Student: What surface does the binder cover on this target, a DUF86 domain-containing protein?

Target: MRREYKLFIQDILDSIKEIEEFVGDMDFNEFYSDRKTRSAVVLKIEIIEEATKNIPKEIKAKYKGLPWKNMAGMRDKTSHFYFGIDYKIVWNVIKKRLPEIKSEVENILKEMEKHKRNISCRNGFDKVPNKNKKEKKGKLPP

Starting binder: MNEEEIEEKIEELFKEFEFSERLSRKLRKKYPNPAYLLNYLMNLKRFLGTKEDYIEVAEEAVQ

Backbone model:
């Protein structure tokens, strides 16, 4: 439901952070030569693609700053022609696409958390007994 | 796939991606083996999601 798609958005962010951690300060030649790292990066890109497909169209329409089509990737799963992955294209994704996506995903998650807190502010953080605003009840822990 | 099928798929992808004749010619020069050219195009489609990105990345590759 609403909380489920936030988890998919969080999965996207976590996967981008993991790709950054795996790659570290490598240049392309180091990345290309590191078969474990390049395989792990491709796996995380696939997780980003799958998480993106699980996000409702209404949410994608609300957050038009993200390139949802680019993030979903896979255009022809029935293609049977494979000579291998072109890691220069993967490198472009890592270096040029993912940083922009990361920034927007972080903003979305901040907005979702801020909106959630505003909705439940009645149990909030200035829960004074004298209720200087809003709801009279309750507290917090949420 | 035989060579004729590979060439047909390449032309199909050039049309699908809306590559200019100039870009298509430069790609064939960079990848004279049709099987490798097709693999490159399939990777563009696999990892990128829009015609704009296919063109941008391919243009950088042949500059």
């Amino acid at each position: 439901m609403r909380r489920e798609y936030k988890l998919f958005i969080q999965d996207i962010l976590d996967s981008i952070k993991e790709i950054e951690e795996f790659v570290g300060d490598m240049d392309f030649n180091e990345f290309y030569s590191d078969r474990k790292t390049r395989s792990a990066v491709v796996l995380k890109i696939e997780i980003i693609e799958e998480a993106t497909k699980n996000i409702p169209k209404e949410i994608k329409a609300k957050y038009k700053g993200l390139p949802w089509k680019n993030m979903a990737g896979m255009r022809d799963k029935t293609s049977h022609f494979y000579f291998g992955i072109d890691y220069k294209i993967v490198w472009n994704v890592i270096k040029k696409r993912l940083p922009e996506i990361k920034s927007e995903v972080e903003n979305i998650l901040k907005e979702m958390e801020k909106h959630k807190r505003n909705i439940s502010c009645r149990n909030g953080f200035d829960k004074v007994p004298n209720k200087n605003k809003k709801e009279k009840k309750g507290k917090l822990p949420p | 796939m035989n060579e004729e099928e590979i060439e047909e798929k390449i032309e199909e992808l050039f049309k699908e991606f809306e590559f200019s004749e100039r870009l298509s010619r430069k790609l064939r020069k960079k990848y004279p083996n049709p099987a490798y050219l097709l693999n490159y195009l399939m990777n563009l489609k696999r990892f990128l999601g829009t015609k704009e990105d296919y063109i941008e990345v391919a243009e950088e590759a042949v500059q």

Tutor: Several helices and a loop, with hydrophobic target residues such as I85, I89 and V90 flanked by charged E46, E49 and R97. All structures and binding effects here are computed, not measured.

Student: Any binding benefit from Y to F at position 31, M to F at 42, K to F at 45 and L to W at 48?

Tutor: Binder K45 rests against target D76, while the others only graze the target. The prediction is a liability, with no reliable pose. Added bulk may crowd the interface.

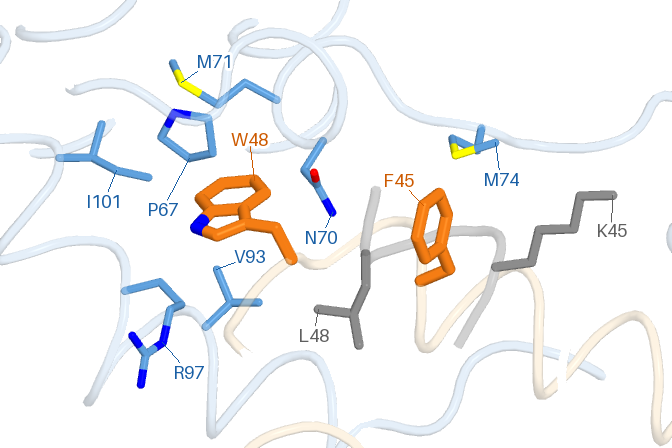
L to W at 48 and K to F at 45 near target N70, M74 and R97, with old side chains gray, new ones orange and target residues blue. The close-ups each come from a single predicted structure, whose polar contacts are dashed; the text counts only contacts that most of the models share.

Student: Could you help me understand how N to R at 39 and G to A at 49 affect recognition?

Tutor: Binder N39 hydrogen-bonds to the backbone of target F83 and G84; G49 skims target K69 and N70. Predicted recognition suffers, and the docking becomes uncertain. Arginine may be too long to replace those bonds.

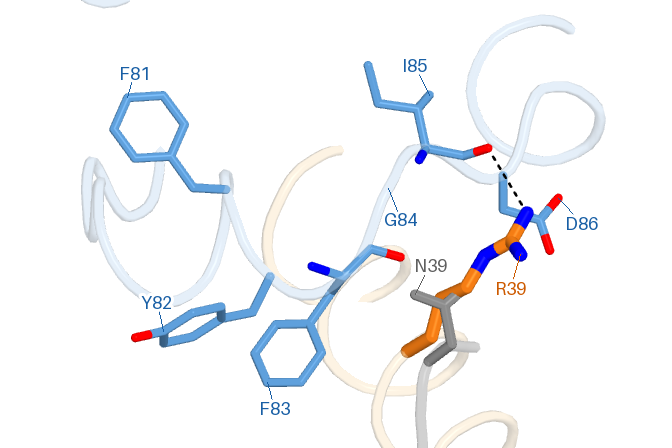
N to R at 39 near target F83 and G84.

Student: Explain what K to R at 45, R to E at 46, F to L at 47 and G to T at 49 do.

Tutor: Binder R46 forms salt bridges with target E46 and E49, and F47 nestles among target I45, I85, I89 and V90. The swaps greatly impair predicted binding, leaving no trustworthy pose. Charge repulsion and a smaller hydrophobic anchor are both plausible causes.

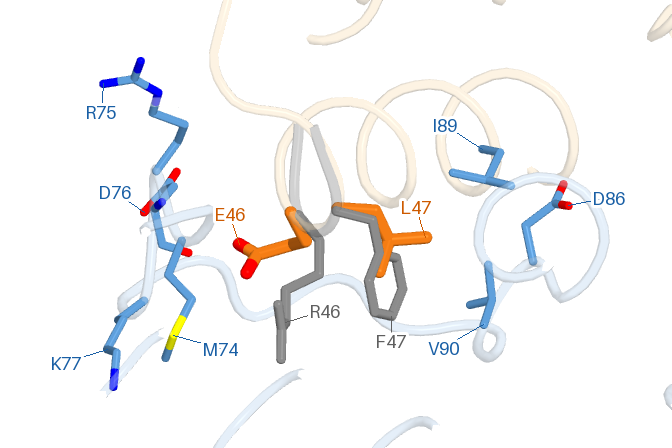
F to L at 47 and R to E at 46, overlaid on the lead's pose near target M74, I89 and V90.

Student: Is it an upgrade to swap K to R at 45, R to K at 46, L to F at 48 and D to E at 53?

Tutor: Besides binder R46's salt bridges, this involves D53, which bonds to target N70 and R97. It is a large predicted downgrade, without a settled pose. Every charge is preserved, so shape presumably matters too.

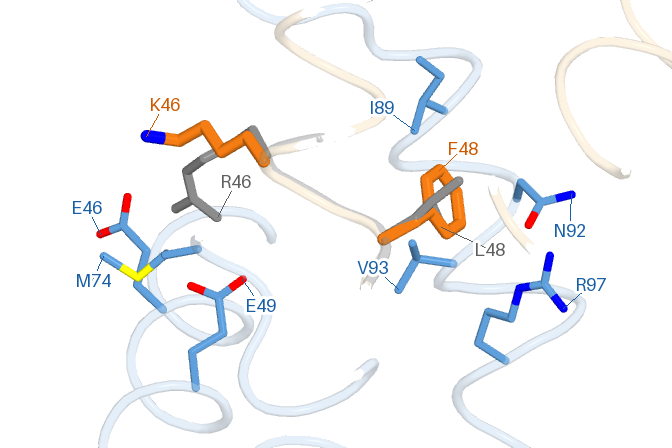
R to K at 46 and L to F at 48, overlaid on the lead's pose near target E46, E49 and V93.

Student: Any benefit from R to Y at 46, D to E at 53 and E to D at 56?

Tutor: All three form salt bridges, binder 46 with the target's glutamates and the others with its R97. Yes, a predicted benefit, making this the current lead. Binder Y46 hydrogen-bonds to target E46, touches F81 and pairs backbones with M74. Binder E53 holds target N70 and R97, while D56 lets go. Closer packing may outweigh the lost salt bridges, though the swaps share the credit.

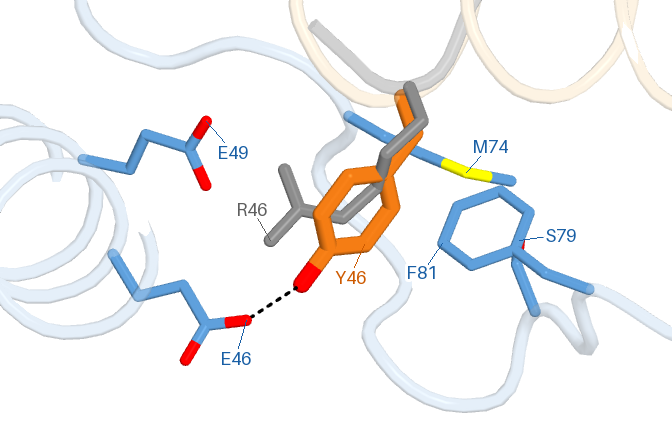
R to Y at 46 beside target E46, M74 and F81.

Student: How does recognition respond to A to G at 35, Y to V at 40, E to Y at 53 and E to D at 60?

Tutor: In order, these touch target F83, D86 and I89, N70 and R97, and K96. Modelled recognition suffers badly, and no dependable pose emerges. Several contacts are at risk together, and glycine may loosen the helix.

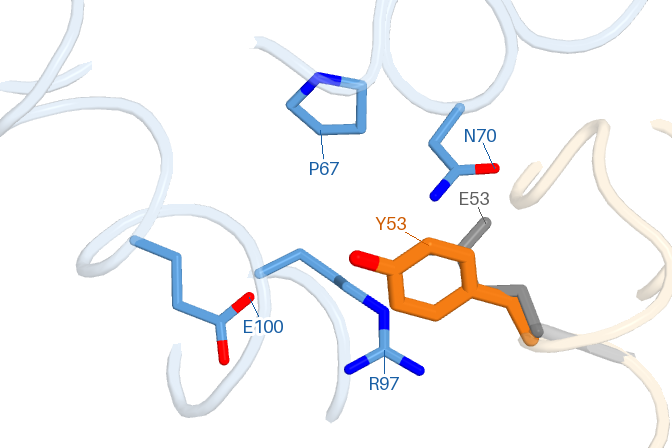
E to Y at 53, overlaid on the lead's pose near target N70 and R97.

Student: Explain the effect of Y to L at 36, Y to K at 40, N to V at 43 and K to M at 45.

Tutor: The tyrosines lean on target F83, D86 and I89, and binder N43 bonds to the backbone of target G84 and D86. Predicted binding is severely impaired, with the placement unresolved. Valine's side chain cannot make those hydrogen bonds, which may contribute.

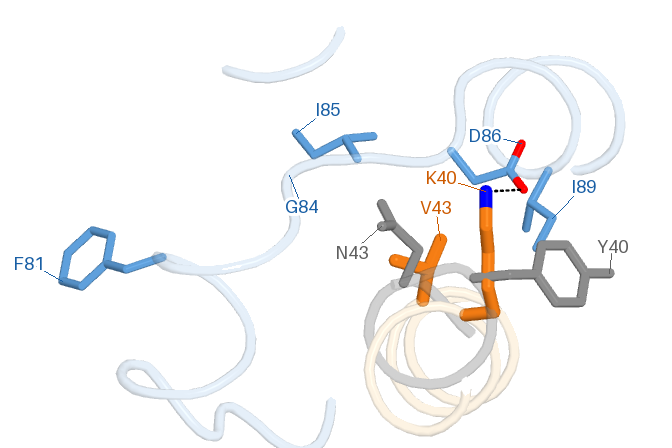
N to V at 43 and Y to K at 40 near target G84, D86 and I89.

Student: Are A to E at 35, Y to E at 46 and V to I at 57 an upgrade?

Tutor: Binder A35 touches target F83, Y46 bonds to target E46 and M74, and V57 meets target N92. No, a steep predicted downgrade, lacking a credible pose. Again, glutamate at 46 would face the target's own acids.

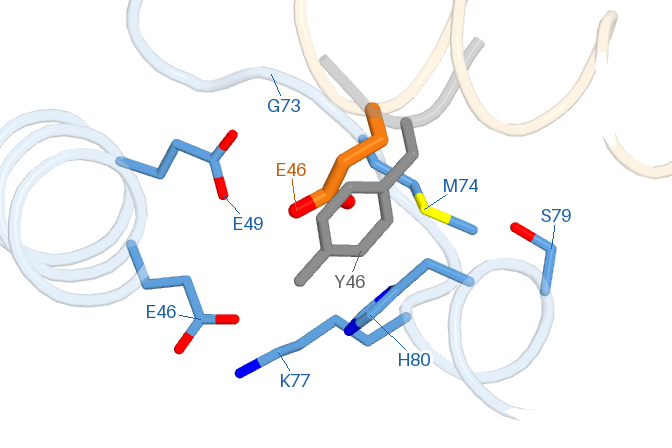
Y to E at 46 near target E46, E49 and M74.

Student: Any benefit from N to S at 2, E to G at 18, S to M at 24 and R to K at 25?

Tutor: None of these steadily touches the target. There is a predicted benefit, and this becomes the current lead. The new residues make no steady contact either, and binder F47 loses target I45, so contacts don't explain the gain.

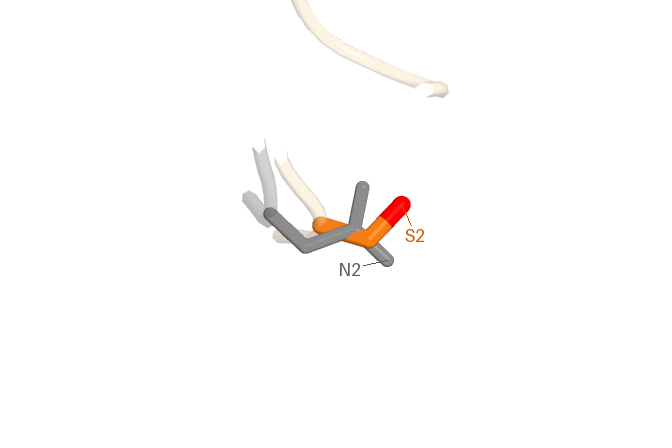
N to S at 2, with no target residue close enough to draw.

Student: What happens to recognition with A to G at 35, F to L at 47, L to I at 48 and E to Q at 53?

Tutor: Binder A35 meets target F83, F47 and L48 share target I89, and E53 pairs with target R97. Computed recognition falls sharply, with no convincing pose. Leucine may underfill the hydrophobic patch, and glutamine cannot form a salt bridge.

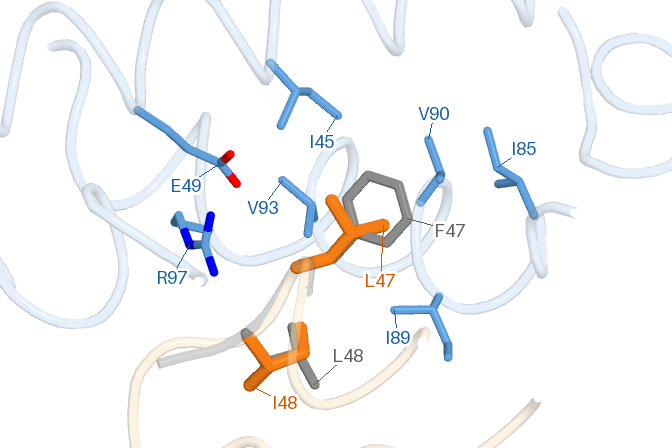
F to L at 47 and L to I at 48, overlaid on the lead's pose near target I85, I89 and V90.

Student: Explain what G to Q at 49, E to L at 53 and V to H at 57 do.

Tutor: Binder G49 brushes the target, E53 holds its N70 and R97, and V57 touches its N92. Predicted binding is heavily impaired, and the docking is unclear. Losing the salt bridge without compensation may contribute.

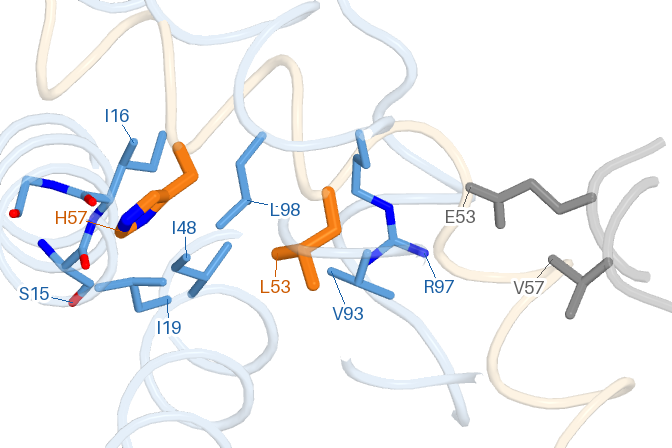
E to L at 53 and V to H at 57, overlaid on the lead's pose near target V93 and R97.

Student: Is N to Q at 43, F to Y at 47, L to W at 48 and E to F at 53 an upgrade?

Tutor: These hold the target's G84 and D86 backbone, hydrophobic patch, I89 and R97, respectively. It is more of a predicted sidegrade, so the current lead stays. Binder Q43 keeps the backbone bonds, Y47 stays on the patch, W48 reaches target I45, M71, L98 and I101, and F53 lies against target V93 and R97. Extra packing may offset losing the salt bridge and binder N39's hydrogen bonds.

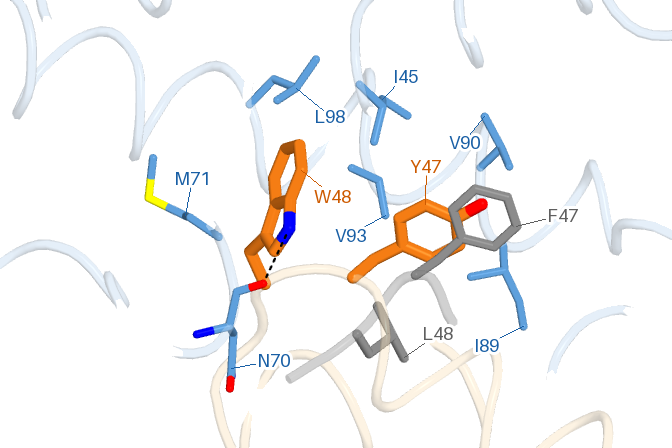
F to Y at 47 and L to W at 48 among target I45, M71, I89 and L98.

Student: Any benefit from Y to R at 40, M to L at 42, N to L at 43 and E to I at 60?

Tutor: Binder Y40 covers target I89, M42 touches target F81, N43 grips the loop backbone, and E60 is marginal. None; it is a major predicted liability, with no secure pose. As with valine, leucine at 43 would forfeit hydrogen bonds.

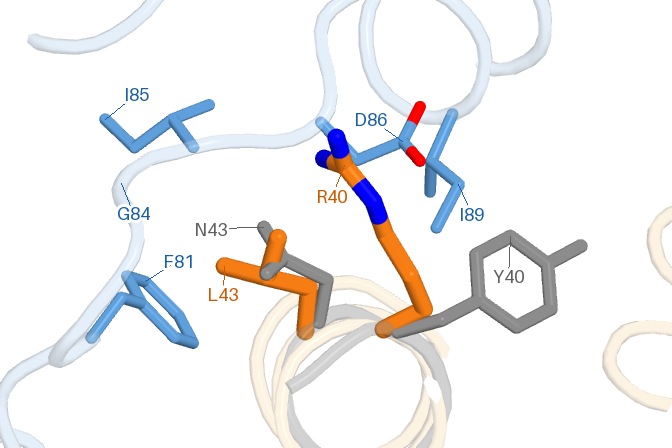
N to L at 43 and Y to R at 40, overlaid on the lead's pose near target G84, D86 and I89.

Student: Help me understand recognition after Y to S at 36, K to R at 45 and G to S at 49.

Tutor: Binder Y36 rests on target F83; the others hardly make contact. Predicted recognition suffers. Binder R45 gains a salt bridge to target D76, and S49 bonds to the backbone of target K69 and G73. But S36 disengages and binder N39 loses its bond to target F83, so the new bonds may come at the cost of fit elsewhere.

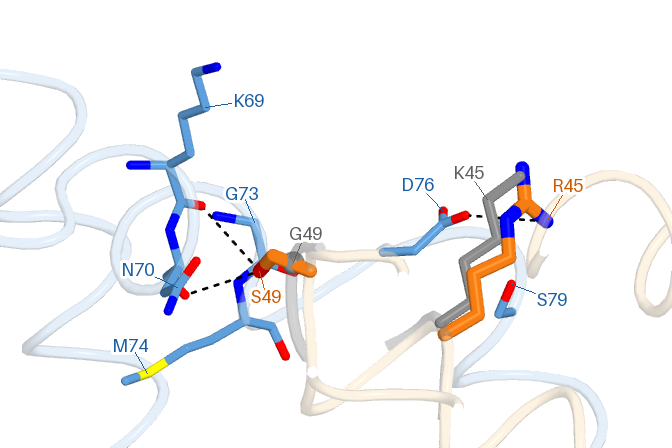
G to S at 49 and K to R at 45 near target K69, G73 and D76.

Student: Explain the effect of Y to K at 46, F to Y at 47 and V to L at 57.

Tutor: Binder Y46 engages target E46, M74 and K77, F47 fills the patch, and V57 touches target N92. Modelled binding is greatly impaired. Binder K46 pairs with target E49, and Y47 and L57 touch target I89, but the hydrogen bonds from 46 vanish, as does binder T50's bond to target N70. One salt bridge apparently cannot replace that network.

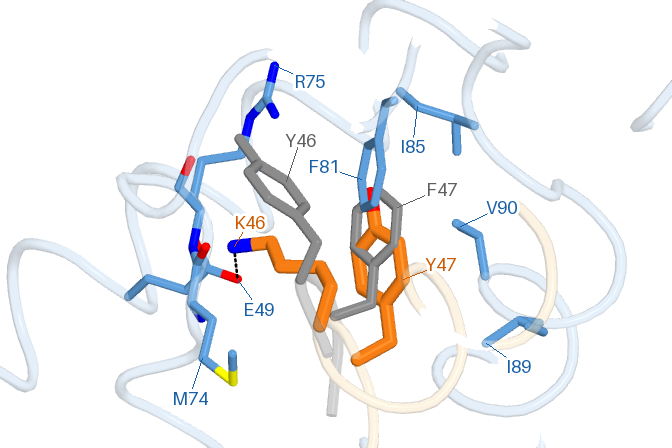
F to Y at 47 and Y to K at 46 near target E49, M74 and I89.

Student: Are A to Y at 35 and Y to E at 36 an upgrade?

Tutor: Both old residues sit against target F83. Yes, a predicted upgrade, carried forward as the current lead. Neither replacement holds a steady contact, while binder F47 regains target I45 and V57 leaves target N92. The helix may seat better, but the contacts don't settle why.

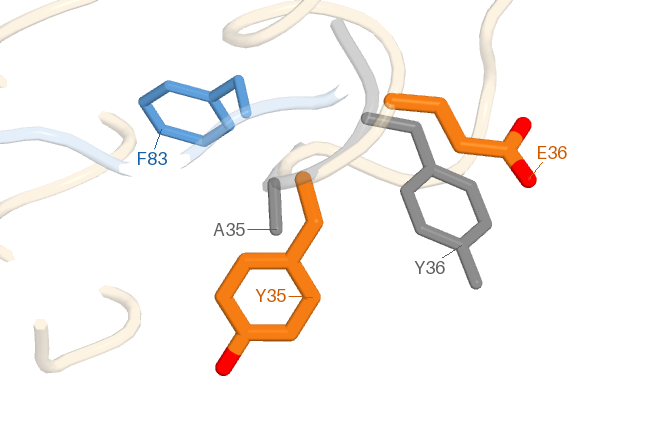
A to Y at 35 and Y to E at 36 near target F83.

Student: Any benefit from M to D at 42, N to Q at 43 and Y to W at 46?

Tutor: Binder M42 touches target F81, N43 binds the loop backbone, and Y46 bonds to target E46. None; the prediction is far worse, without a well-defined pose. Glutamine was tolerated in another combination, so suspicion leans toward the charge beside target F81 or the lost tyrosine hydroxyl.

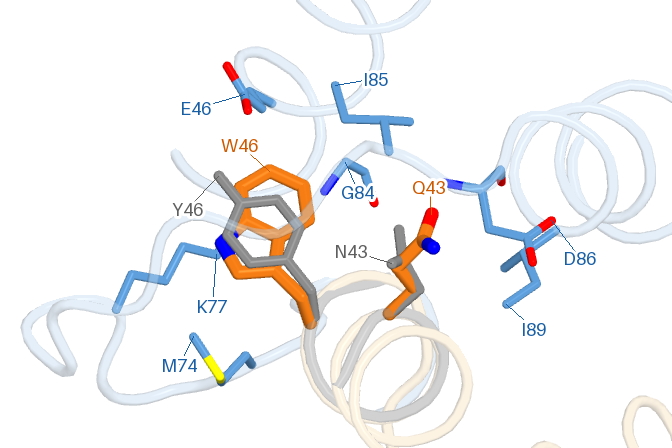
Y to W at 46 and N to Q at 43, overlaid on the lead's pose near target E46, M74 and G84.

Student: How do Y to F at 40, F to G at 47 and L to A at 48 affect recognition?

Tutor: All three press on target I89, with binder F47 spanning the wider patch. Predicted recognition collapses, and no pose is convincing. Stripping two large side chains probably leaves that greasy surface uncovered.

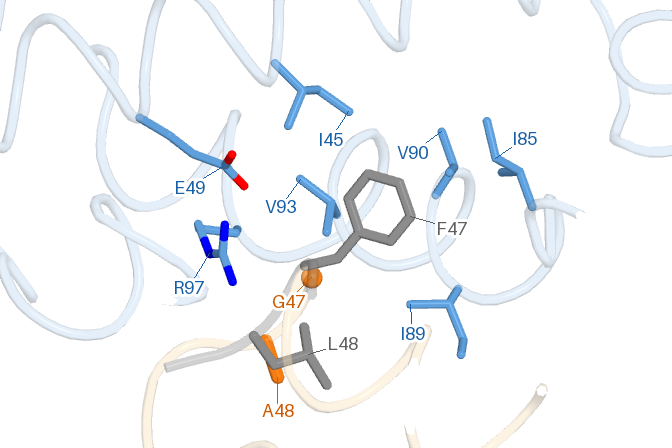
F to G at 47 and L to A at 48, overlaid on the lead's pose near target I45, I89 and V90.

Student: Explain what N to D at 39, E to D at 53 and E to Y at 60 do.

Tutor: Binder N39 bonds to target G84's backbone, while E53 and E60 pair with target R97 and K96. Expected binding is strongly impaired, with the position left uncertain. Aspartate cannot donate a hydrogen bond as asparagine does, and tyrosine gives up a salt bridge.

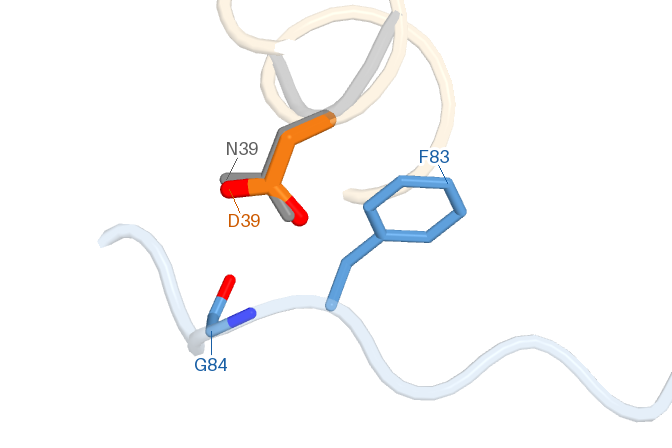
N to D at 39, overlaid on the lead's pose near target F83 and G84.

Student: Which design comes out best, and what does this target want?

Tutor: The lead that gains Y35 and E36, predicted to be far better than the start, with a confident interface: MSEEEIEEKIEELFKEFGFSERLMKKLRKKYPNPYELLNYLMNLKYFLGTKEEYIDVAEEAVQ

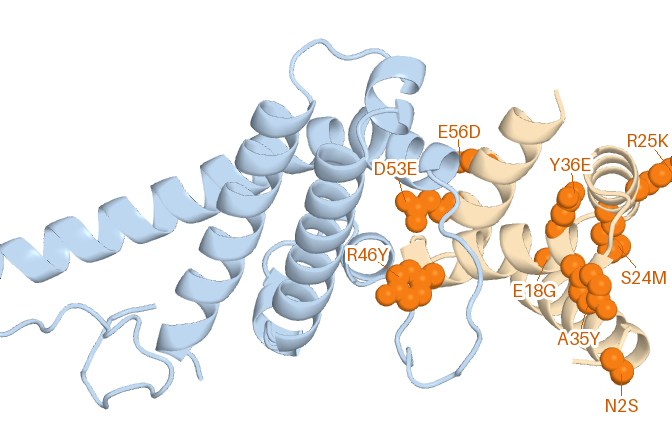
The final complex, with the target pale blue, the binder pale orange and side chains changed from the start as orange spheres.

Tutor: Since the swaps come in groups, individual preferences are inferences. The predictions favor an aromatic ring at binder 47, preferably phenylalanine, over target V42, I45, I85, I89 and V90, with binder Y40, L44 and L48 also covering I89. They favor tyrosine at 46, reaching target E46 and M74, and amides at 39 and 43 for the target's loop backbone. At the edge, binder T50 bonds to target N70, and glutamates at 53 and 60 meet target R97 and K96, although an aromatic 53 is tolerated in one combination. Steady contact with target F83 looks dispensable. The predictions argue against shrinking 47, putting an acid at 46, making 43 hydrophobic, or adding salt bridges at the expense of existing hydrogen bonds and packing.